# An antibody against a GYD domain, one side chain at a time

A glutamate sits on a helix of our target, with antibody loops gathered around it. The target is a GYD domain-containing protein from Chloroflexota, possibly just one domain of it, and the binder is an antibody Fv. Everything we say about binding, structures and outcomes alike, comes from computation rather than measurement.

Here is the target: MKHMAILTHGPETCAAAIAEIGDKANSALAQLEVGSEKNGVTIEGFWVDPPGHQFYLLADAPNAHAVSQLTVELQLFHWNTVDIHAVITVEEARSLIAH

And here is the starting antibody: VH: EVQLQESGPSLVKPSQTLSLTCSVTGDTRTHLLWSWIRKFPGNKLEYMGYIDFLGSTGYHPSLKSRISITRDTSKNQYYLQLNSVTTEDTATYYCASGSGSVWGAGTTVTVSS VL: DIVLTQSPATLSVTPGDSVSLSCRASQSVSDYLHWYQQKSHESPRLLIKYADELASGIPSRFSGSGSGTDFTLSINSVETEDFGMYFCQQLYTPISTFGGGTKLEIK

In silico complex, binder last:
Amino acid sequence: MKHMAILTHGPETCAAAIAEIGDKANSALAQLEVGSEKNGVTIEGFWVDPPGHQFYLLADAPNAHAVSQLTVELQLFHWNTVDIHAVITVEEARSLIAH
Amino acid sequence: EVQLQESGPSLVKPSQTLSLTCSVTGDTRTHLLWSWIRKFPGNKLEYMGYIDFLGSTGYHPSLKSRISITRDTSKNQYYLQLNSVTTEDTATYYCASGSGSVWGAGTTVTVSS
Amino acid sequence: DIVLTQSPATLSVTPGDSVSLSCRASQSVSDYLHWYQQKSHESPRLLIKYADELASGIPSRFSGSGSGTDFTLSINSVETEDFGMYFCQQLYTPISTFGGGTKLEIK
Repeated sequence: MKHMAILTHGPETCAAAIAEIGDKANSALAQLEVGSEKNGVTIEGFWVDPPGHQFYLLADAPNAHAVSQLTVELQLFHWNTVDIHAVITVEEARSLIAH
Repeated sequence: EVQLQESGPSLVKPSQTLSLTCSVTGDTRTHLLWSWIRKFPGNKLEYMGYIDFLGSTGYHPSLKSRISITRDTSKNQYYLQLNSVTTEDTATYYCASGSGSVWGAGTTVTVSS
Repeated sequence: DIVLTQSPATLSVTPGDSVSLSCRASQSVSDYLHWYQQKSHESPRLLIKYADELASGIPSRFSGSGSGTDFTLSINSVETEDFGMYFCQQLYTPISTFGGGTKLEIK
């Protein structure tokens, strides 16, 4: 099932402004394959919005807890609020509301 | 299924640059990071460094001054450069997936006059 | 650097014996520890993922245990095809490290 995870931080905990947080962000990227495999997660997209202080992660996972656990093991949970939405494609949505 | 294959010279002279290519074929959607690893005579393995899906790299501290890992995403190829080689760089060089699930066959490089 | 110390360096056994190989980390690596087999003229083969998870296609006579700093690879009833080198790898840090290896050889 597809999940859109929205990770939000403040200007005071931003990777671009604080070297320690930047190191955590780089470490998370380097561990993303290992962490995603361990948690049964497939990364389908990853985007950043620097002015908005947000990351967007599109993941295929068995449930939202798998995505949440990934963010904990990558140490993203410690400096971001994590918001996880189960999502479907427009094609799938049309199938649900057809007739 | 993913396959990795290393290519490059088998003999390099001291002080020259060692250049290797890792060619990746198959379905790479679950692979976000590629690594270079070498095995010395005497069966010691050394993790040299990685390149991730954004092009960011990380290197073993002992190699940091002379190693470079780059990529060409259009060819699905990953490159290792090691500058100023010595006989101590004689090894079998592997590329591997970040999780270690897939390894290339390896290429043996001898550094000798 | 996280140092992985494997013991014994060499283990001589007869087919049918059960054996255990040790990997000790200089600091905790949680369960981010892989085990590999490497036979002569071959690439490393992933046996155990994350300390205790059997990799795809690996016989059930192989098993792993441990967490933190002390890890064990067990082979129940060694077969002739099992002789070769065994390595542990920690993946806890972005720059991973390998153990020095254990050679499993026929007695």

We number sequentially along each chain. H: marks the heavy chain, L: marks the light chain, and target residues have no prefix.

Our glutamate is E33, on a helical stretch that also presents A30, Q31, V34, E37 and K38. Nearby, L29 and L32 form a hydrophobic patch with the strand residues I43 and F46. Each candidate adds one mutation to the reference, meaning the best design so far, and is compared with it.

## 1. H:L54S

We begin in CDR-H2 with H:L54S, which is predicted to boost binding. The leucine rests against target L29, whereas the small, polar serine only grazes it. Less contact for a better result is not something the contacts explain, though perhaps this loop position is more comfortable facing water. The serine joins the reference.

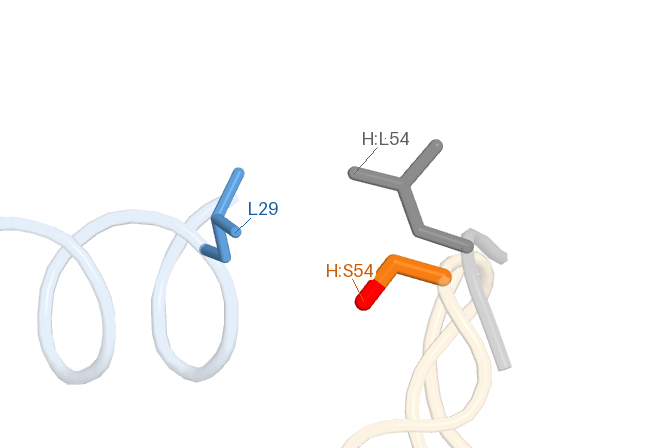
H:L54S beside target L29, with the old side chain gray, the new one orange and target residues blue. Dashes in these pictures mark polar contacts in a single prediction; some don't hold up in repeat predictions, and the text doesn't count them.

## 2. H:S99A

With H:S99A, in CDR-H3, the modelled interaction gets much weaker. The serine hydrogen-bonds to E33 through its backbone, which alanine could also do, yet the candidate has no reliable placement on the target. The missing hydroxyl may help shape this very short loop. We keep the serine.

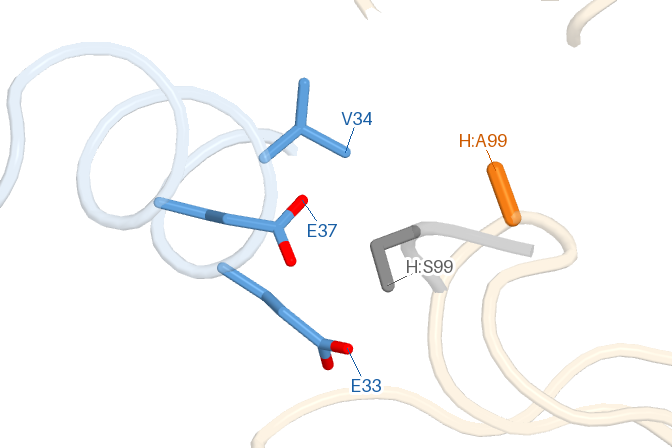
H:S99A overlaid on the reference pose, near target E33, V34 and E37.

## 3. H:L32G

H:L32G, in CDR-H1, ranks far worse. The leucine lies against target L32, E33 and I43, while its backbone hydrogen-bonds to E33. With glycine, the predicted complex becomes uncertain. Removing the side chain probably leaves the hydrophobic patch uncovered and loosens the loop, so the leucine stays.

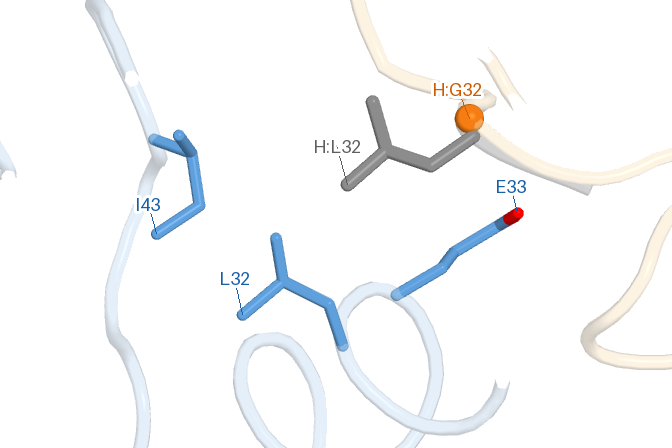
H:L32G with target L32, E33 and I43.

## 4. H:P94 counterpart in the light chain: L:P94H

The calculation strongly disfavors L:P94H, in CDR-L3. Proline nestles against S27, A30 and Q31, and the histidine candidate yields no dependable arrangement. A compact ring suits the shallow surface around an alanine, where a larger, polar one may fit poorly. The reference is unchanged.

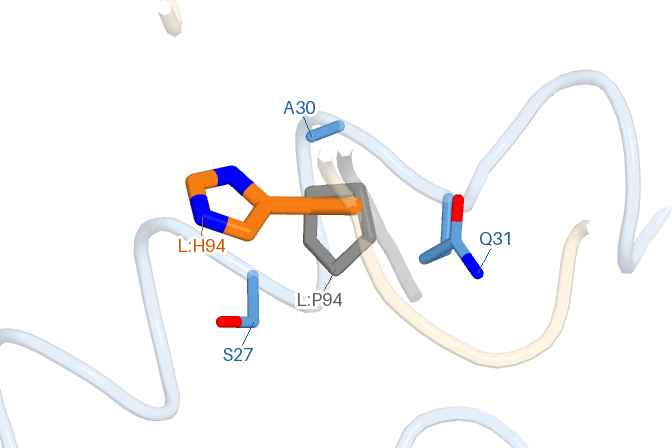
L:P94H overlaid on the reference pose, near target S27, A30 and Q31.

## 5. L:P94T

At the same position, L:P94T is predicted to diminish binding sharply. Again, proline's fit against S27, A30 and Q31 gives way to an uncertain complex. Threonine is small, so bulk alone cannot account for both results. More likely, proline's restraint on the backbone matters, and we retain it.

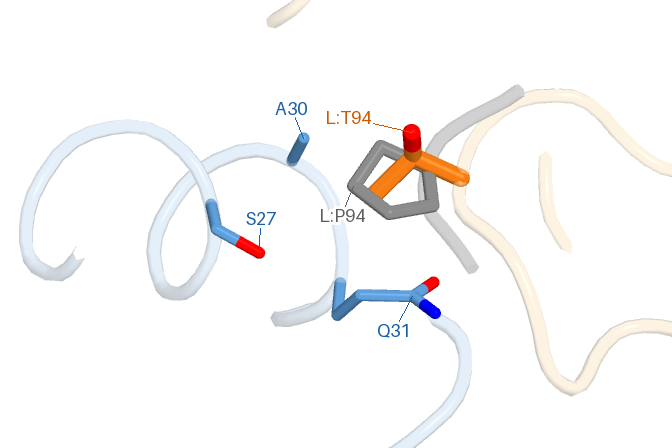
L:P94T with target S27, A30 and Q31.

## 6. L:T93N

Next door, L:T93N ranks about the same as the reference. Threonine and asparagine each merely brush Q31. Trading one small polar side chain for another at the rim seems to matter little, and we stay with threonine.

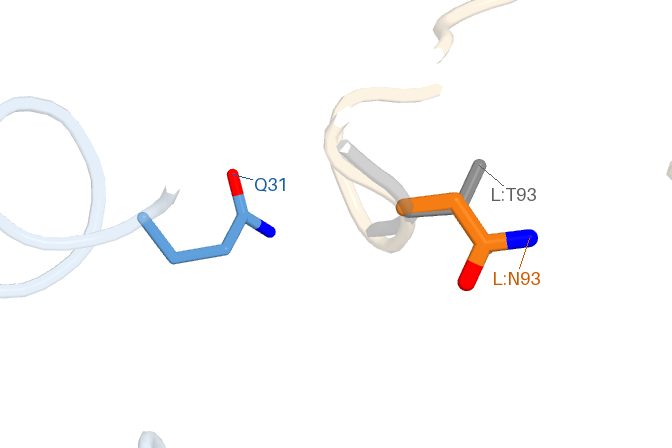
L:T93N beside target Q31.

## 7. H:D52E

Back in CDR-H2, H:D52E makes the modelled interaction far weaker. Aspartate skims L29 and A30, and glutamate skims only L29. Such faint contacts do not explain so large a drop. Since the charge is the same, we might suspect that the extra length disturbs the loop. Aspartate remains.

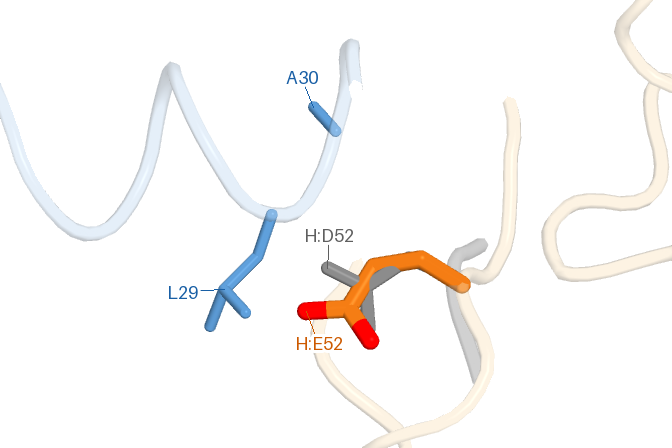
H:D52E with target L29 and A30.

## 8. H:H31S

H:H31S, in CDR-H1, is heavily disfavored by the calculation. The histidine side chain hydrogen-bonds to E33, and with serine we get no trustworthy docking. Serine can donate a hydrogen bond too, but it is probably too short to reach the carboxylate. We keep the histidine.

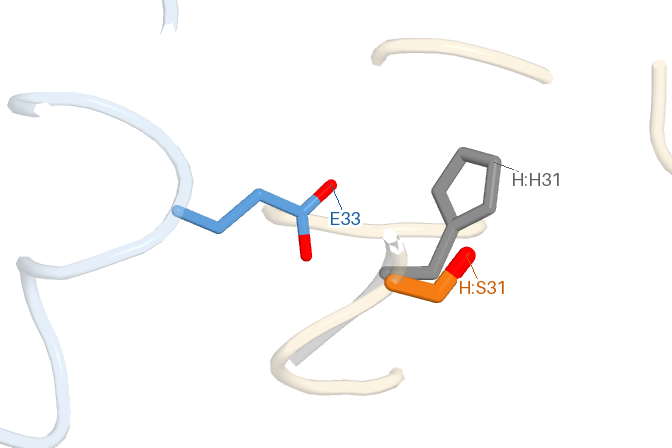
H:H31S overlaid on the reference pose, beside target E33.

## 9. L:Y50R

In CDR-L2, L:Y50R ranks much worse. The tyrosine lies across V34, E37 and K38, hydrogen-bonding to E37 and to the backbone of V34. The arginine candidate cannot be placed with confidence. Although its charge could complement E37, its flexible chain is presumably a poor substitute for a flat ring with a fixed hydroxyl. Tyrosine stays.

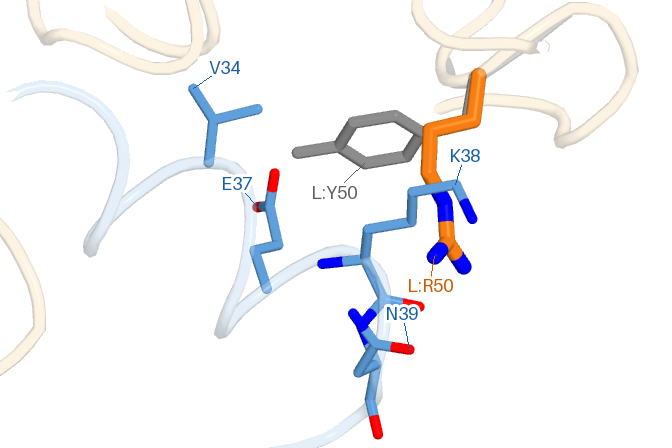
L:Y50R overlaid on the reference pose, near target V34, E37, K38 and N39.

## 10. L:L91S

Predicted binding falls steeply with L:L91S, in CDR-L3. The leucine presses on V34 and makes a backbone hydrogen bond to Q31, while the serine version has no clear binding position. Serine has the same backbone, so the likelier cost is the hydrophobic cover over the valine. The reference stands.

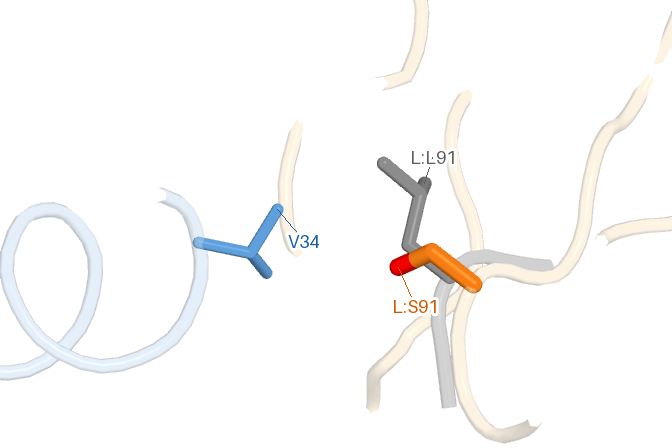
L:L91S overlaid on the reference pose, beside target V34.

## 11. H:L32F

Returning to CDR-H1, we find that H:L32F is favored by the calculation. Like leucine, phenylalanine meets target L32, E33 and I43 and keeps the backbone hydrogen bond to E33. In addition, H:H31 and H:S99 now pack against E33. Taken with the glycine result, this suggests that hydrophobic bulk here fills the patch and settles the loops around the glutamate. We carry it forward alongside H:L54S.

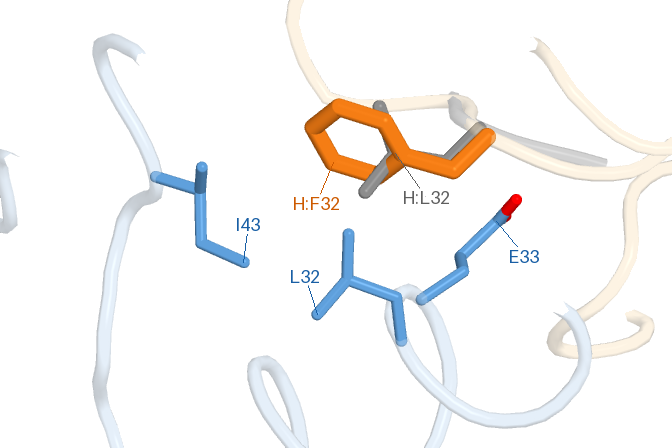
H:L32F with target L32, E33 and I43.

## 12. H:D52I

With H:D52I, the modelled interaction gets weaker. Isoleucine sits firmly against L29 and A30, which aspartate hardly reaches, but H:S99 loses its packing on E33. A hydrophobic group looks well matched to these neighbors, yet its branched shape may nudge the antibody out of its seat. We keep aspartate.

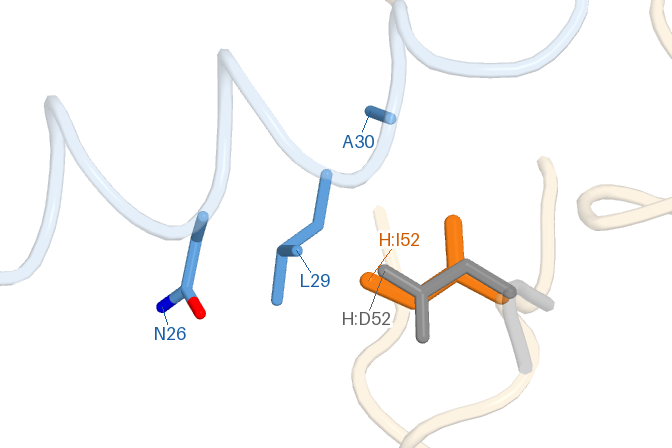
H:D52I with target N26, L29 and A30.

## 13. L:Y50L

L:Y50L is predicted to diminish binding greatly. In place of tyrosine's packing and hydrogen bonds along V34, E37 and K38, we get an unreliable complex. Leucine offers hydrophobic surface and arginine offers hydrogen bond donors, but neither serves. The site appears to need ring and hydroxyl together, so tyrosine remains.

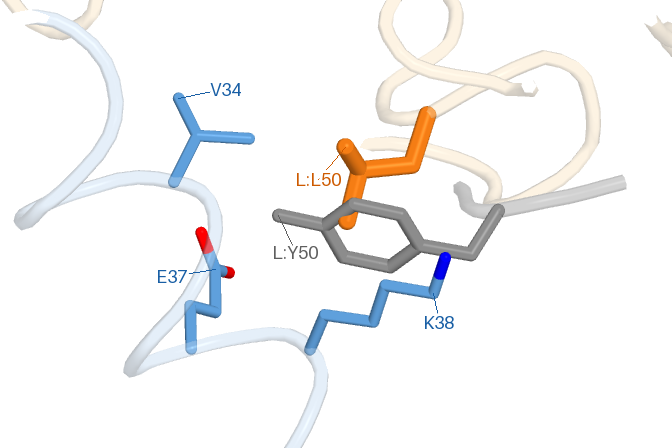
L:Y50L overlaid on the reference pose, near target V34, E37 and K38.

## 14. L:E53R

Further along CDR-L2, L:E53R ranks better. The glutamate has no consistent contact with the target, whereas arginine lies along K38 and hydrogen-bonds to its backbone. Arginine beside lysine may sound unfavorable, but a long side chain can reach a carbonyl while keeping the charges apart. Removing a negative charge near E37 may also help. This candidate becomes the reference.

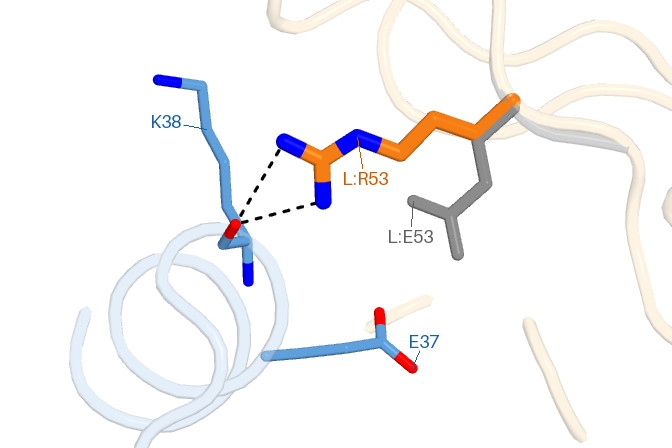
L:E53R with target E37 and K38.

## 15. L:Y92E

L:Y92E, in CDR-L3, leaves predicted binding essentially unchanged. Both residues hydrogen-bond to Q31 through the backbone, which plausibly explains why an aromatic ring can give way to an acid. With nothing gained, the reference keeps tyrosine.

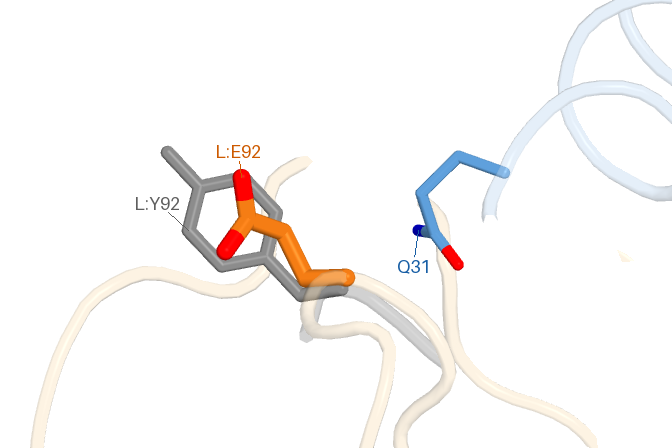
L:Y92E beside target Q31.

## 16. H:D52H

The calculation disfavors H:D52H. Where aspartate makes only glancing contact, histidine packs against L29 and hydrogen-bonds to its backbone. Meanwhile, H:F53 loses its hold on target L29 and L32, and H:G98 loses its backbone hydrogen bond to E33. As with glutamate and isoleucine, a bulkier residue seems to unsettle the fit, and aspartate stays.

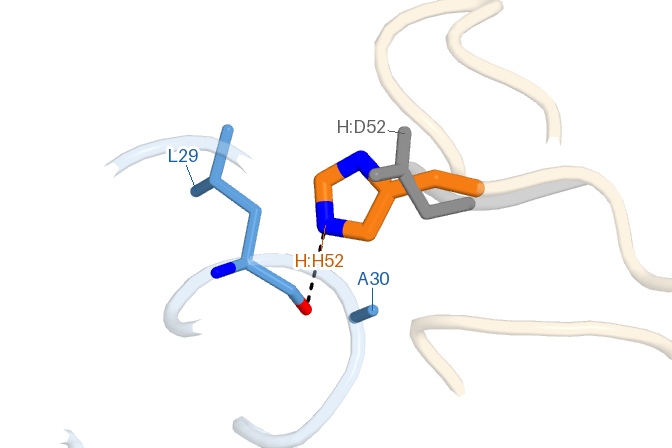
H:D52H with target L29 and A30.

## What this target wants from a binder

The best design combines H:L54S, H:L32F and L:E53R. It ranks far better than the start, and its interface is predicted with confidence.

Here is its sequence: VH: EVQLQESGPSLVKPSQTLSLTCSVTGDTRTHFLWSWIRKFPGNKLEYMGYIDFSGSTGYHPSLKSRISITRDTSKNQYYLQLNSVTTEDTATYYCASGSGSVWGAGTTVTVSS VL: DIVLTQSPATLSVTPGDSVSLSCRASQSVSDYLHWYQQKSHESPRLLIKYADRLASGIPSRFSGSGSGTDFTLSINSVETEDFGMYFCQQLYTPISTFGGGTKLEIK

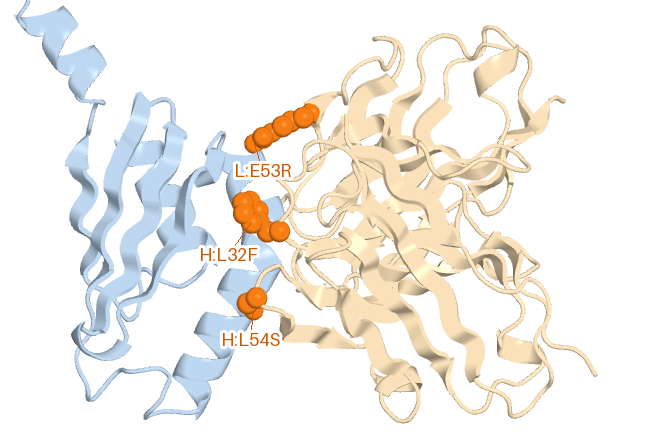
The whole final complex, with the target pale blue, the binder pale orange and side chains that differ from the start as orange spheres.

The predictions favor enclosing E33 in hydrogen bonds, from the side chain of H:H31 and the backbones of H:F32, H:L33, H:G98 and H:S99. Beside it, they favor a large hydrophobic residue at H:32, covering target L32 and I43, while H:F53 lies against L29 and L32.

On the light chain, they favor tyrosine at L:50 across V34, E37 and K38, leucine at L:91 against V34, and proline at L:94 beside A30. Arginine at L:53 extends the interface to the backbone of K38. The L:K49 salt bridge to E37 and the L:Y32 hydrogen bond to E73 persist in the model, though no candidate tests them.

There is some freedom at the edges: serine is preferred to leucine at H:54, and L:92 and L:93 tolerate the substitutions we have seen. The predictions argue against trimming the side chains around E33, replacing L:Y50, L:L91 or L:P94, and putting anything bulkier than aspartate at H:52, where a new local contact can come at the expense of others across the interface.